# Shaping a minibinder against FliS

A glutamate on a helix of the bacterial flagellar protein FliS meets the starting binder through a salt bridge, a hydrogen bond and nonpolar packing at once. The binder, 63 residues long, covers this site with two helices.

Target sequence: MANAYGKARQRFVEQEIMNAPVQKLVLMVYDLIITSLQKGDIFKARSAIKELIDGLDFENGGEVAKNLMSLYEYAYRLIGENQIEEASKVFEELREAWVQAFFPNGY

Starting binder: MTRRERRRLRRVRRRKAFLFRQLIDYASGNGPDITDEEANEMVREYAELLEEQFELERKEAAQ

Computed backbone of the complex, before any changes:
């Protein structure tokens, strides 16, 4: 049986592996929003932002979930104000940060 | 939007919700043992369903 140190490392590695598909899902939605904004598909971009908001876990996500909510709402408002380039920049920056946080060796 | 399309939208939403729950359970360690490849396939299916959901919803909004 692994000692307590070995067991703790194993749980950390298993958690990281088990989270990756959900983190890829988030990247997919970010890419969908960016592409939709580039094509002028405002309906799809707004719909995709709503999916992100609906998927936030405030009970377990804490301050990160609150910060993401604020950014998503800000971008949603920018789109409604026809500030498409600024909204796209929000998601381009979010995408880059997300890749660095969860896929440091590449996505 | 037709009655057939409305039924399809309901099915798309149900399947998407099921996939999301499976992926959350997988990420939390509370679901069946599936491989990363199987989970990635669920992500791909989710993406396809999301696109279909948005197109059906767009049609609904145009009524």
């Amino acid at each position: 049986m692994a000692n307590a140190y070995g067991k703790a490392r194993q749980r950390f590695v298993e958690q990281e592996i088990m989270n990756a598909p959900v983190q890829k899902l988030v990247l997919m939605v970010y890419d969908l929003i960016i592409t939709s904004l580039q094509k002028g598909d405002i309906f799809k971009a707004r719909s995709a932002i709503k999916e992100l908001i609906d998927g936030l876990d405030f009970e377990n996500g804490g301050e990160v979930a609150k910060n993401l909510m604020s950014l998503y709402e800000y971008a949603y408002r920018l789109i409604g104000e026809n500030q498409i380039e600024e909204a796209s920049k929000v998601f381009e920056e979010l995408r880059e940060a997300w890749v660095q946080a969860f896929f440091p060796n590449g996505y | 939007m037709t009655r057939r399309e409305r039924r399809r939208l309901r099915r798309v939403r149900r399947r998407k919700a099921f996939l999301f729950r499976q992926l959350i359970d997988y990420a939390s360690g509370n679901g069946p043992d599936i491989t990363d490849e199987e989970a990635n396939e669920m992500v791909r299916e989710y993406a396809e369903l999301l696109e279909e959901q948005f197109e059906l919803e767009r049609k609904e909004a145009a009524q």

All structures and binding effects here are computed predictions, not laboratory measurements. Each round alters the reference, the best design so far. Target residues are marked "FliS"; all others are the binder's.

## Round 1: F54A

On helix 2, F54 nestles among FliS L32, K44, S47, A48 and E51. Can alanine replace it?

Prediction: A large loss of affinity is expected. No reliable pose emerges, suggesting that the ring is an anchor.

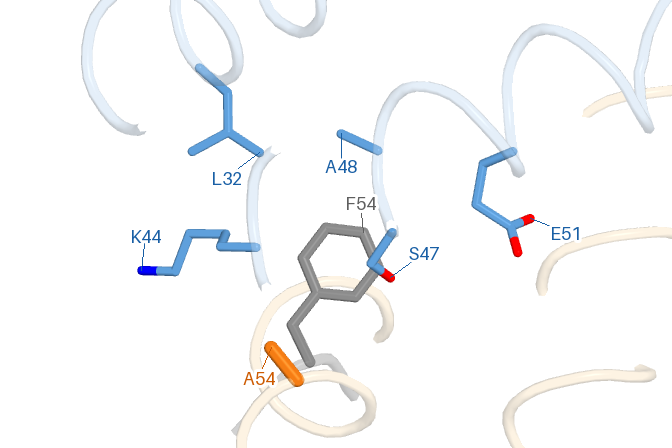
F54A beside FliS L32 and A48, with the old side chain gray, the new orange and target residues blue. Throughout, dashed lines are the polar contacts of just the one model drawn; the text follows the consensus of the predictions, so the two can differ.

## Round 2: L50F

L50, on helix 2, rests against FliS E51. How does phenylalanine compare?

Prediction: It is expected to reduce affinity sharply. Docking becomes uncertain, perhaps because the rigid ring lacks room.

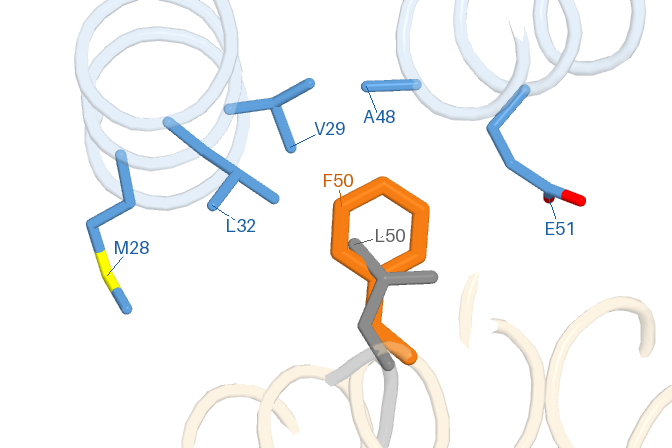
L50F near FliS M28, L32 and E51.

## Round 3: K16H

From helix 1, K16 forms a salt bridge with FliS E51. What does histidine do here?

Prediction: Affinity is expected to fall. The pose is unresolved; shorter and mostly neutral, histidine probably cannot maintain the bridge.

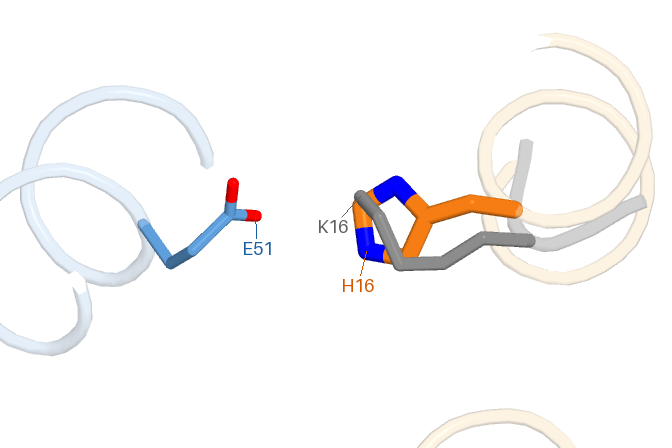
K16H with FliS E51.

## Round 4: E55I

E55, on helix 2, pairs with the positive FliS K44. What follows from isoleucine?

Prediction: This substitution is expected to reduce affinity greatly. No dependable pose forms, plausibly because a favorable charge is gone.

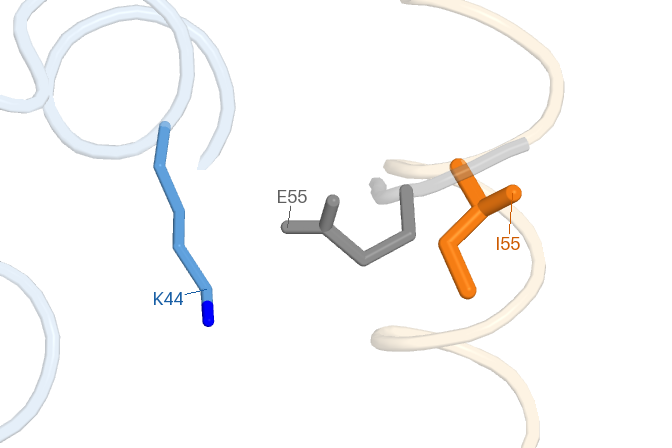
E55I with FliS K44.

## Round 5: A47Y

A47, on helix 2, touches FliS M28. How does a much larger tyrosine fare?

Prediction: It is expected to enhance affinity greatly, and A47Y enters the reference. The ring reaches FliS M28 and L32, probably covering nonpolar surface that alanine leaves open. Y26 gains a hydrogen bond to the FliS M18 backbone, while F54 loses contact with FliS K44.

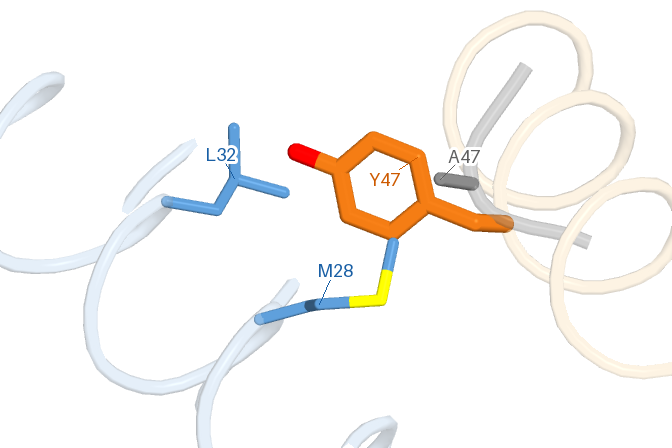
A47Y with FliS M28 and L32.

## Round 6: E51R

The binder's own E51, on helix 2, forms a salt bridge with FliS K44. What if its charge is reversed?

Prediction: Much lower affinity is expected. Arginine puts a positive charge near that lysine, presumably turning attraction into repulsion.

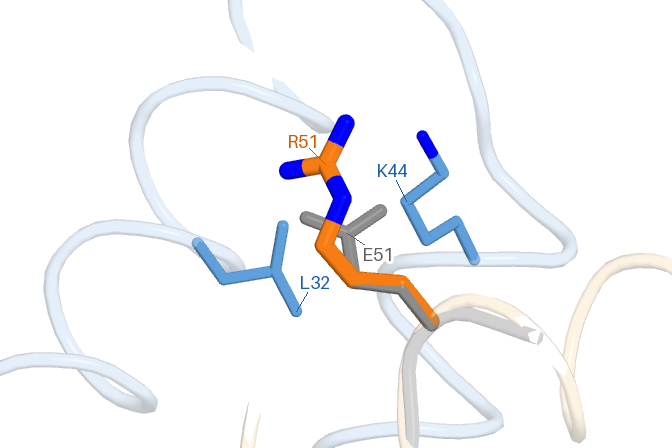
E51R with FliS L32 and K44.

## Round 7: R44Y

R44, on helix 2, has no lasting target contact. Does tyrosine make a difference?

Prediction: The substitution is expected to enhance affinity and is kept. Y44 lies against FliS M28, and both Y44 and N40 hydrogen-bond to FliS K24, which likely widens the interface.

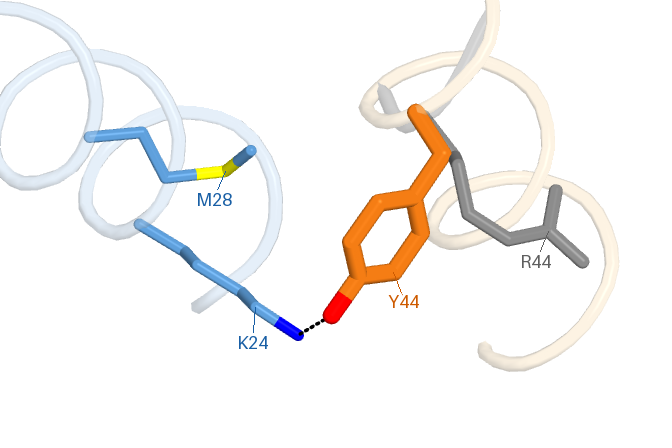
R44Y with FliS K24 and M28.

## Round 8: F20L/V43Y

F20, on helix 1, meets FliS G55; V43, on helix 2, meets FliS P21 and L25. What if the first shrinks and the second grows?

Prediction: Together they are expected to reduce affinity substantially. L20 only grazes FliS V22 and L25, while Y43 adds FliS K24 and M28. Despite new packing elsewhere, A39 loses FliS P21 and Y44 loses FliS M28. Either substitution could be responsible.

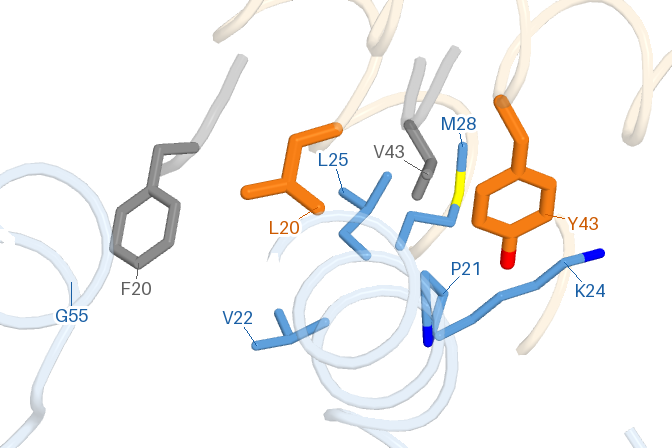
F20L/V43Y with FliS P21, L25, M28 and G55.

## Round 9: Y44F/Y47N

Y44 engages FliS K24 and M28, and Y47 covers FliS M28 and L32. How do phenylalanine and asparagine compare?

Prediction: Expected affinity drops steeply. F44 makes no stable contact, and N47 retains only FliS M28. Lost packing and hydrogen bonding may both contribute.

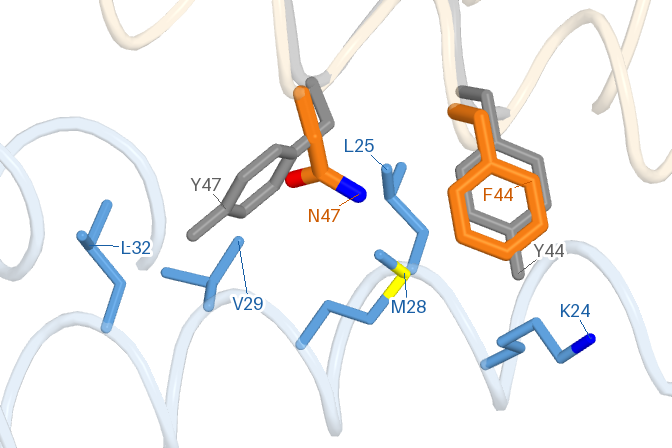
Y44F/Y47N with FliS K24, M28 and L32.

## Round 10: L50S/E51R

L50 leans on FliS E51, while binder E51 pairs with FliS K44. What do serine and arginine bring?

Prediction: The pair is expected to reduce affinity severely, leaving no convincing pose. The charge reversal is unfavorable alone, so serine's share is unknown.

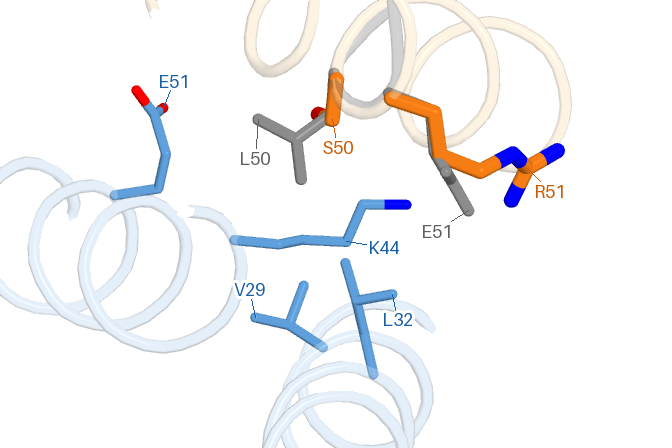
L50S/E51R laid onto the earlier pose, with FliS K44 and E51.

## Round 11: V43L

V43 sits against FliS P21 and L25. What does one more carbon do?

Prediction: Leucine is expected to reduce affinity. It also reaches FliS K24 and M28, but A39 loses FliS P21 and N40 loses its hydrogen bond. The added bulk seems to displace neighbors.

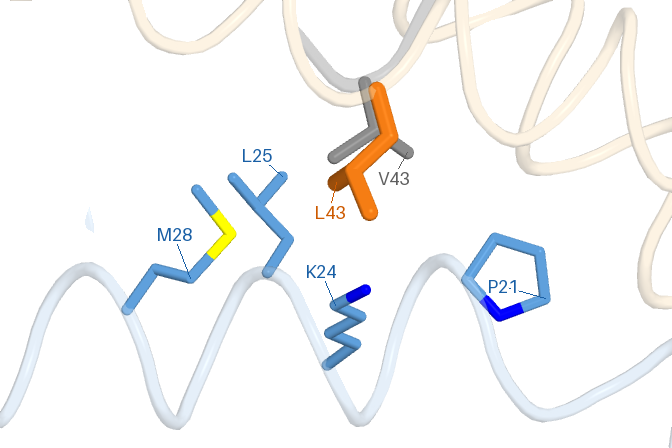
V43L with FliS P21, K24, L25 and M28.

## Round 12: F54W

F54 now contacts FliS L32, S47, A48 and E51. How does a larger aromatic fare?

Prediction: A marked reduction in affinity is expected. W54 trades FliS E51 for FliS K44. Y46 replaces Q53 in hydrogen-bonding to FliS E51, and E57 leaves FliS F43, suggesting that the bigger ring shifts the local fit.

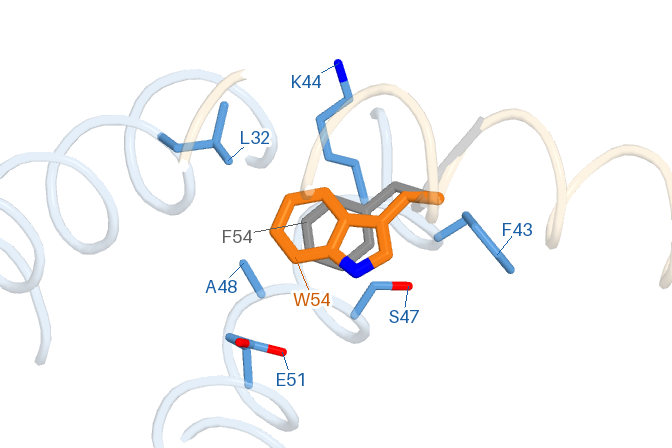
F54W with FliS L32, K44, A48 and E51.

## Round 13: F54D

What if aspartate takes the place of F54 against FliS L32 and A48?

Prediction: It is expected to reduce affinity drastically. Placement is uncertain; aspartate probably sacrifices packing and brings negative charge near FliS E51.

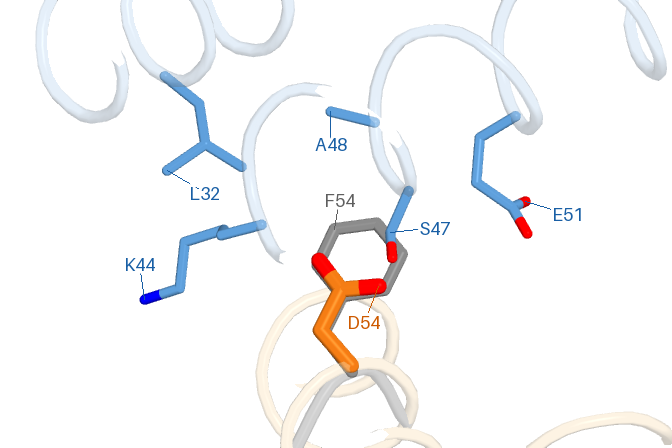
F54D laid onto the earlier pose, with FliS L32, A48 and E51.

## Round 14: Y47Q

Y47 spans FliS M28 and L32. What changes with glutamine?

Prediction: Affinity is expected to be far lower. Q47 keeps only FliS M28, which Y44 stops touching. The Y47 ring may therefore support its neighbor as well as cover the target.

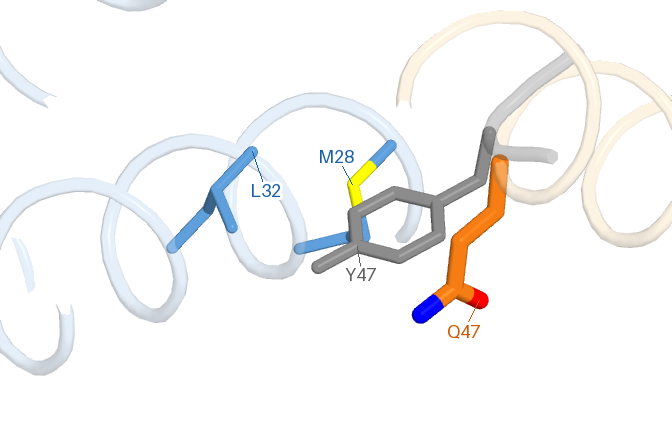
Y47Q with FliS M28 and L32.

## Round 15: V43W

How does tryptophan compare with V43 against FliS P21 and L25?

Prediction: It is expected to reduce affinity strongly, and no trustworthy pose results. As with leucine and tyrosine, limited space is a plausible explanation.

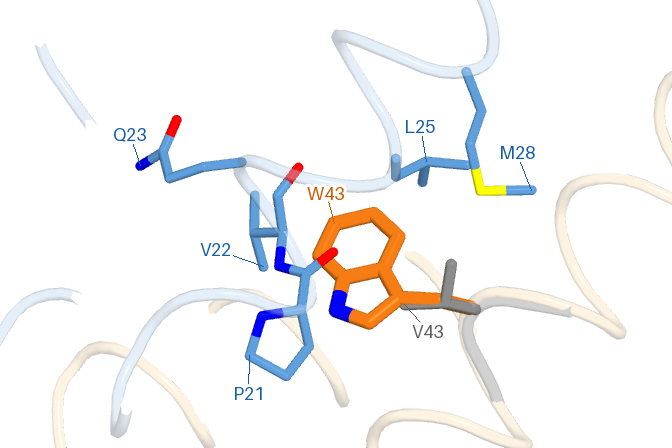
V43W laid onto the earlier pose, with FliS P21, L25 and M28.

## Round 16: A39F

A39, early in helix 2, touches FliS P21. What does adding a ring do?

Prediction: The expected result is much weaker affinity. F39 still meets the proline, but Y26 no longer does, so the rings may compete for it.

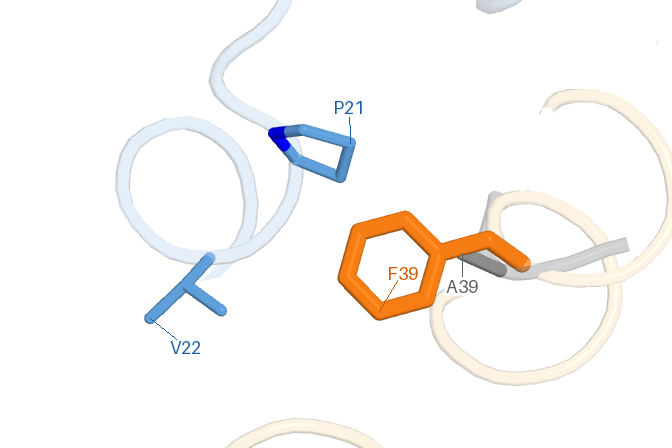
A39F with FliS P21 and V22, the old binder laid onto the new pose.

## Round 17: S28N/D36V

S28, on helix 1, lacks a persistent contact; D36, on helix 2, only brushes FliS I17 and P21. What do asparagine and valine change?

Prediction: The pair is expected to enhance affinity, and both are retained. V36 settles against FliS I17, while N28 stays unengaged. Nonpolar packing is the likelier cause, though neither substitution is tested alone.

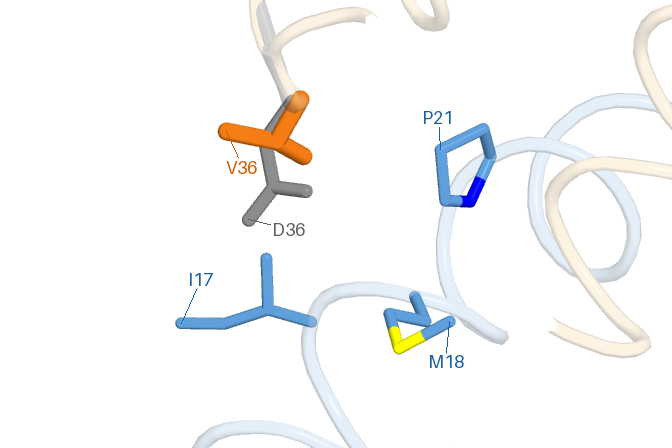
D36V with FliS I17, M18 and P21.

## Round 18: Y47A/E51R

Y47 covers FliS M28 and L32, and binder E51 bridges to FliS K44. How do alanine and arginine fare in this reference?

Prediction: They are expected to reduce affinity greatly. No clear pose emerges, consistent with the separate effects of these positions in rounds 5 and 6.

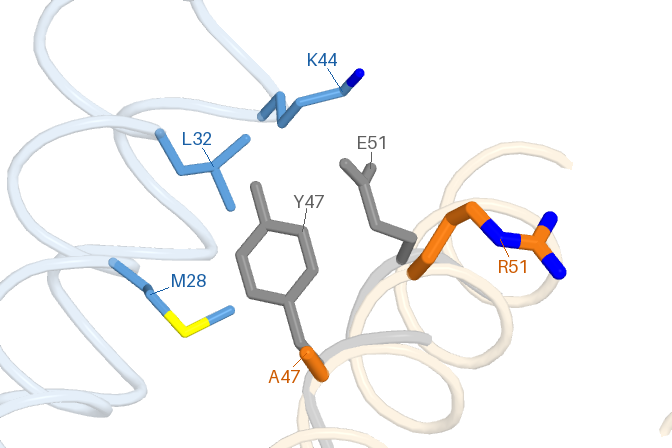
Y47A/E51R with FliS M28, L32 and K44.

## The resulting design

The best design carries S28N/D36V/R44Y/A47Y and is expected to bind far more tightly than the start.

Final binder: MTRRERRRLRRVRRRKAFLFRQLIDYANGNGPDITVEEANEMVYEYYELLEEQFELERKEAAQ

Its interface is modelled with confidence. Y44 still touches FliS M28, but only N40 retains a hydrogen bond to FliS K24, and Y26 now simply rests against FliS M18 and P21.

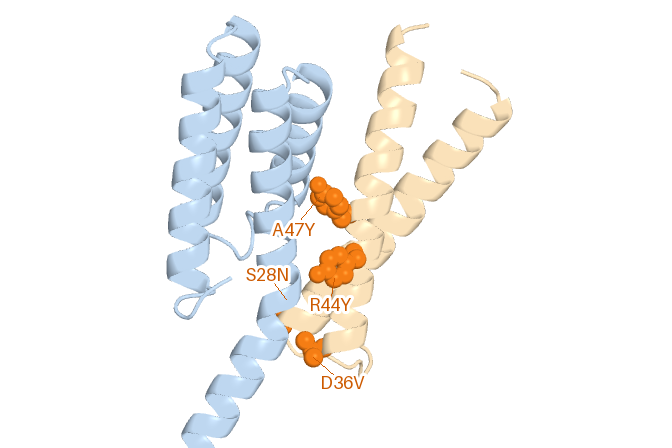
The final complex, with FliS pale blue, the binder pale orange and substituted side chains as orange spheres.

## What FliS wants from a binder

The predictions favor nonpolar coverage from FliS I17 to L32: tyrosines at binder positions 44 and 47, phenylalanine at 54 and probably valine at 36. They also favor complementary charges, with K16 facing FliS E51 and glutamates at 51 and 55, both initially paired with FliS K44.

Size appears to matter as much as chemistry. The predictions favor keeping A39, V43, L50 and F54 over bulkier replacements, which can gain contacts while costing neighbors theirs. They also argue against removing the rings at 47 and 54, or placing a positive charge at binder position 51.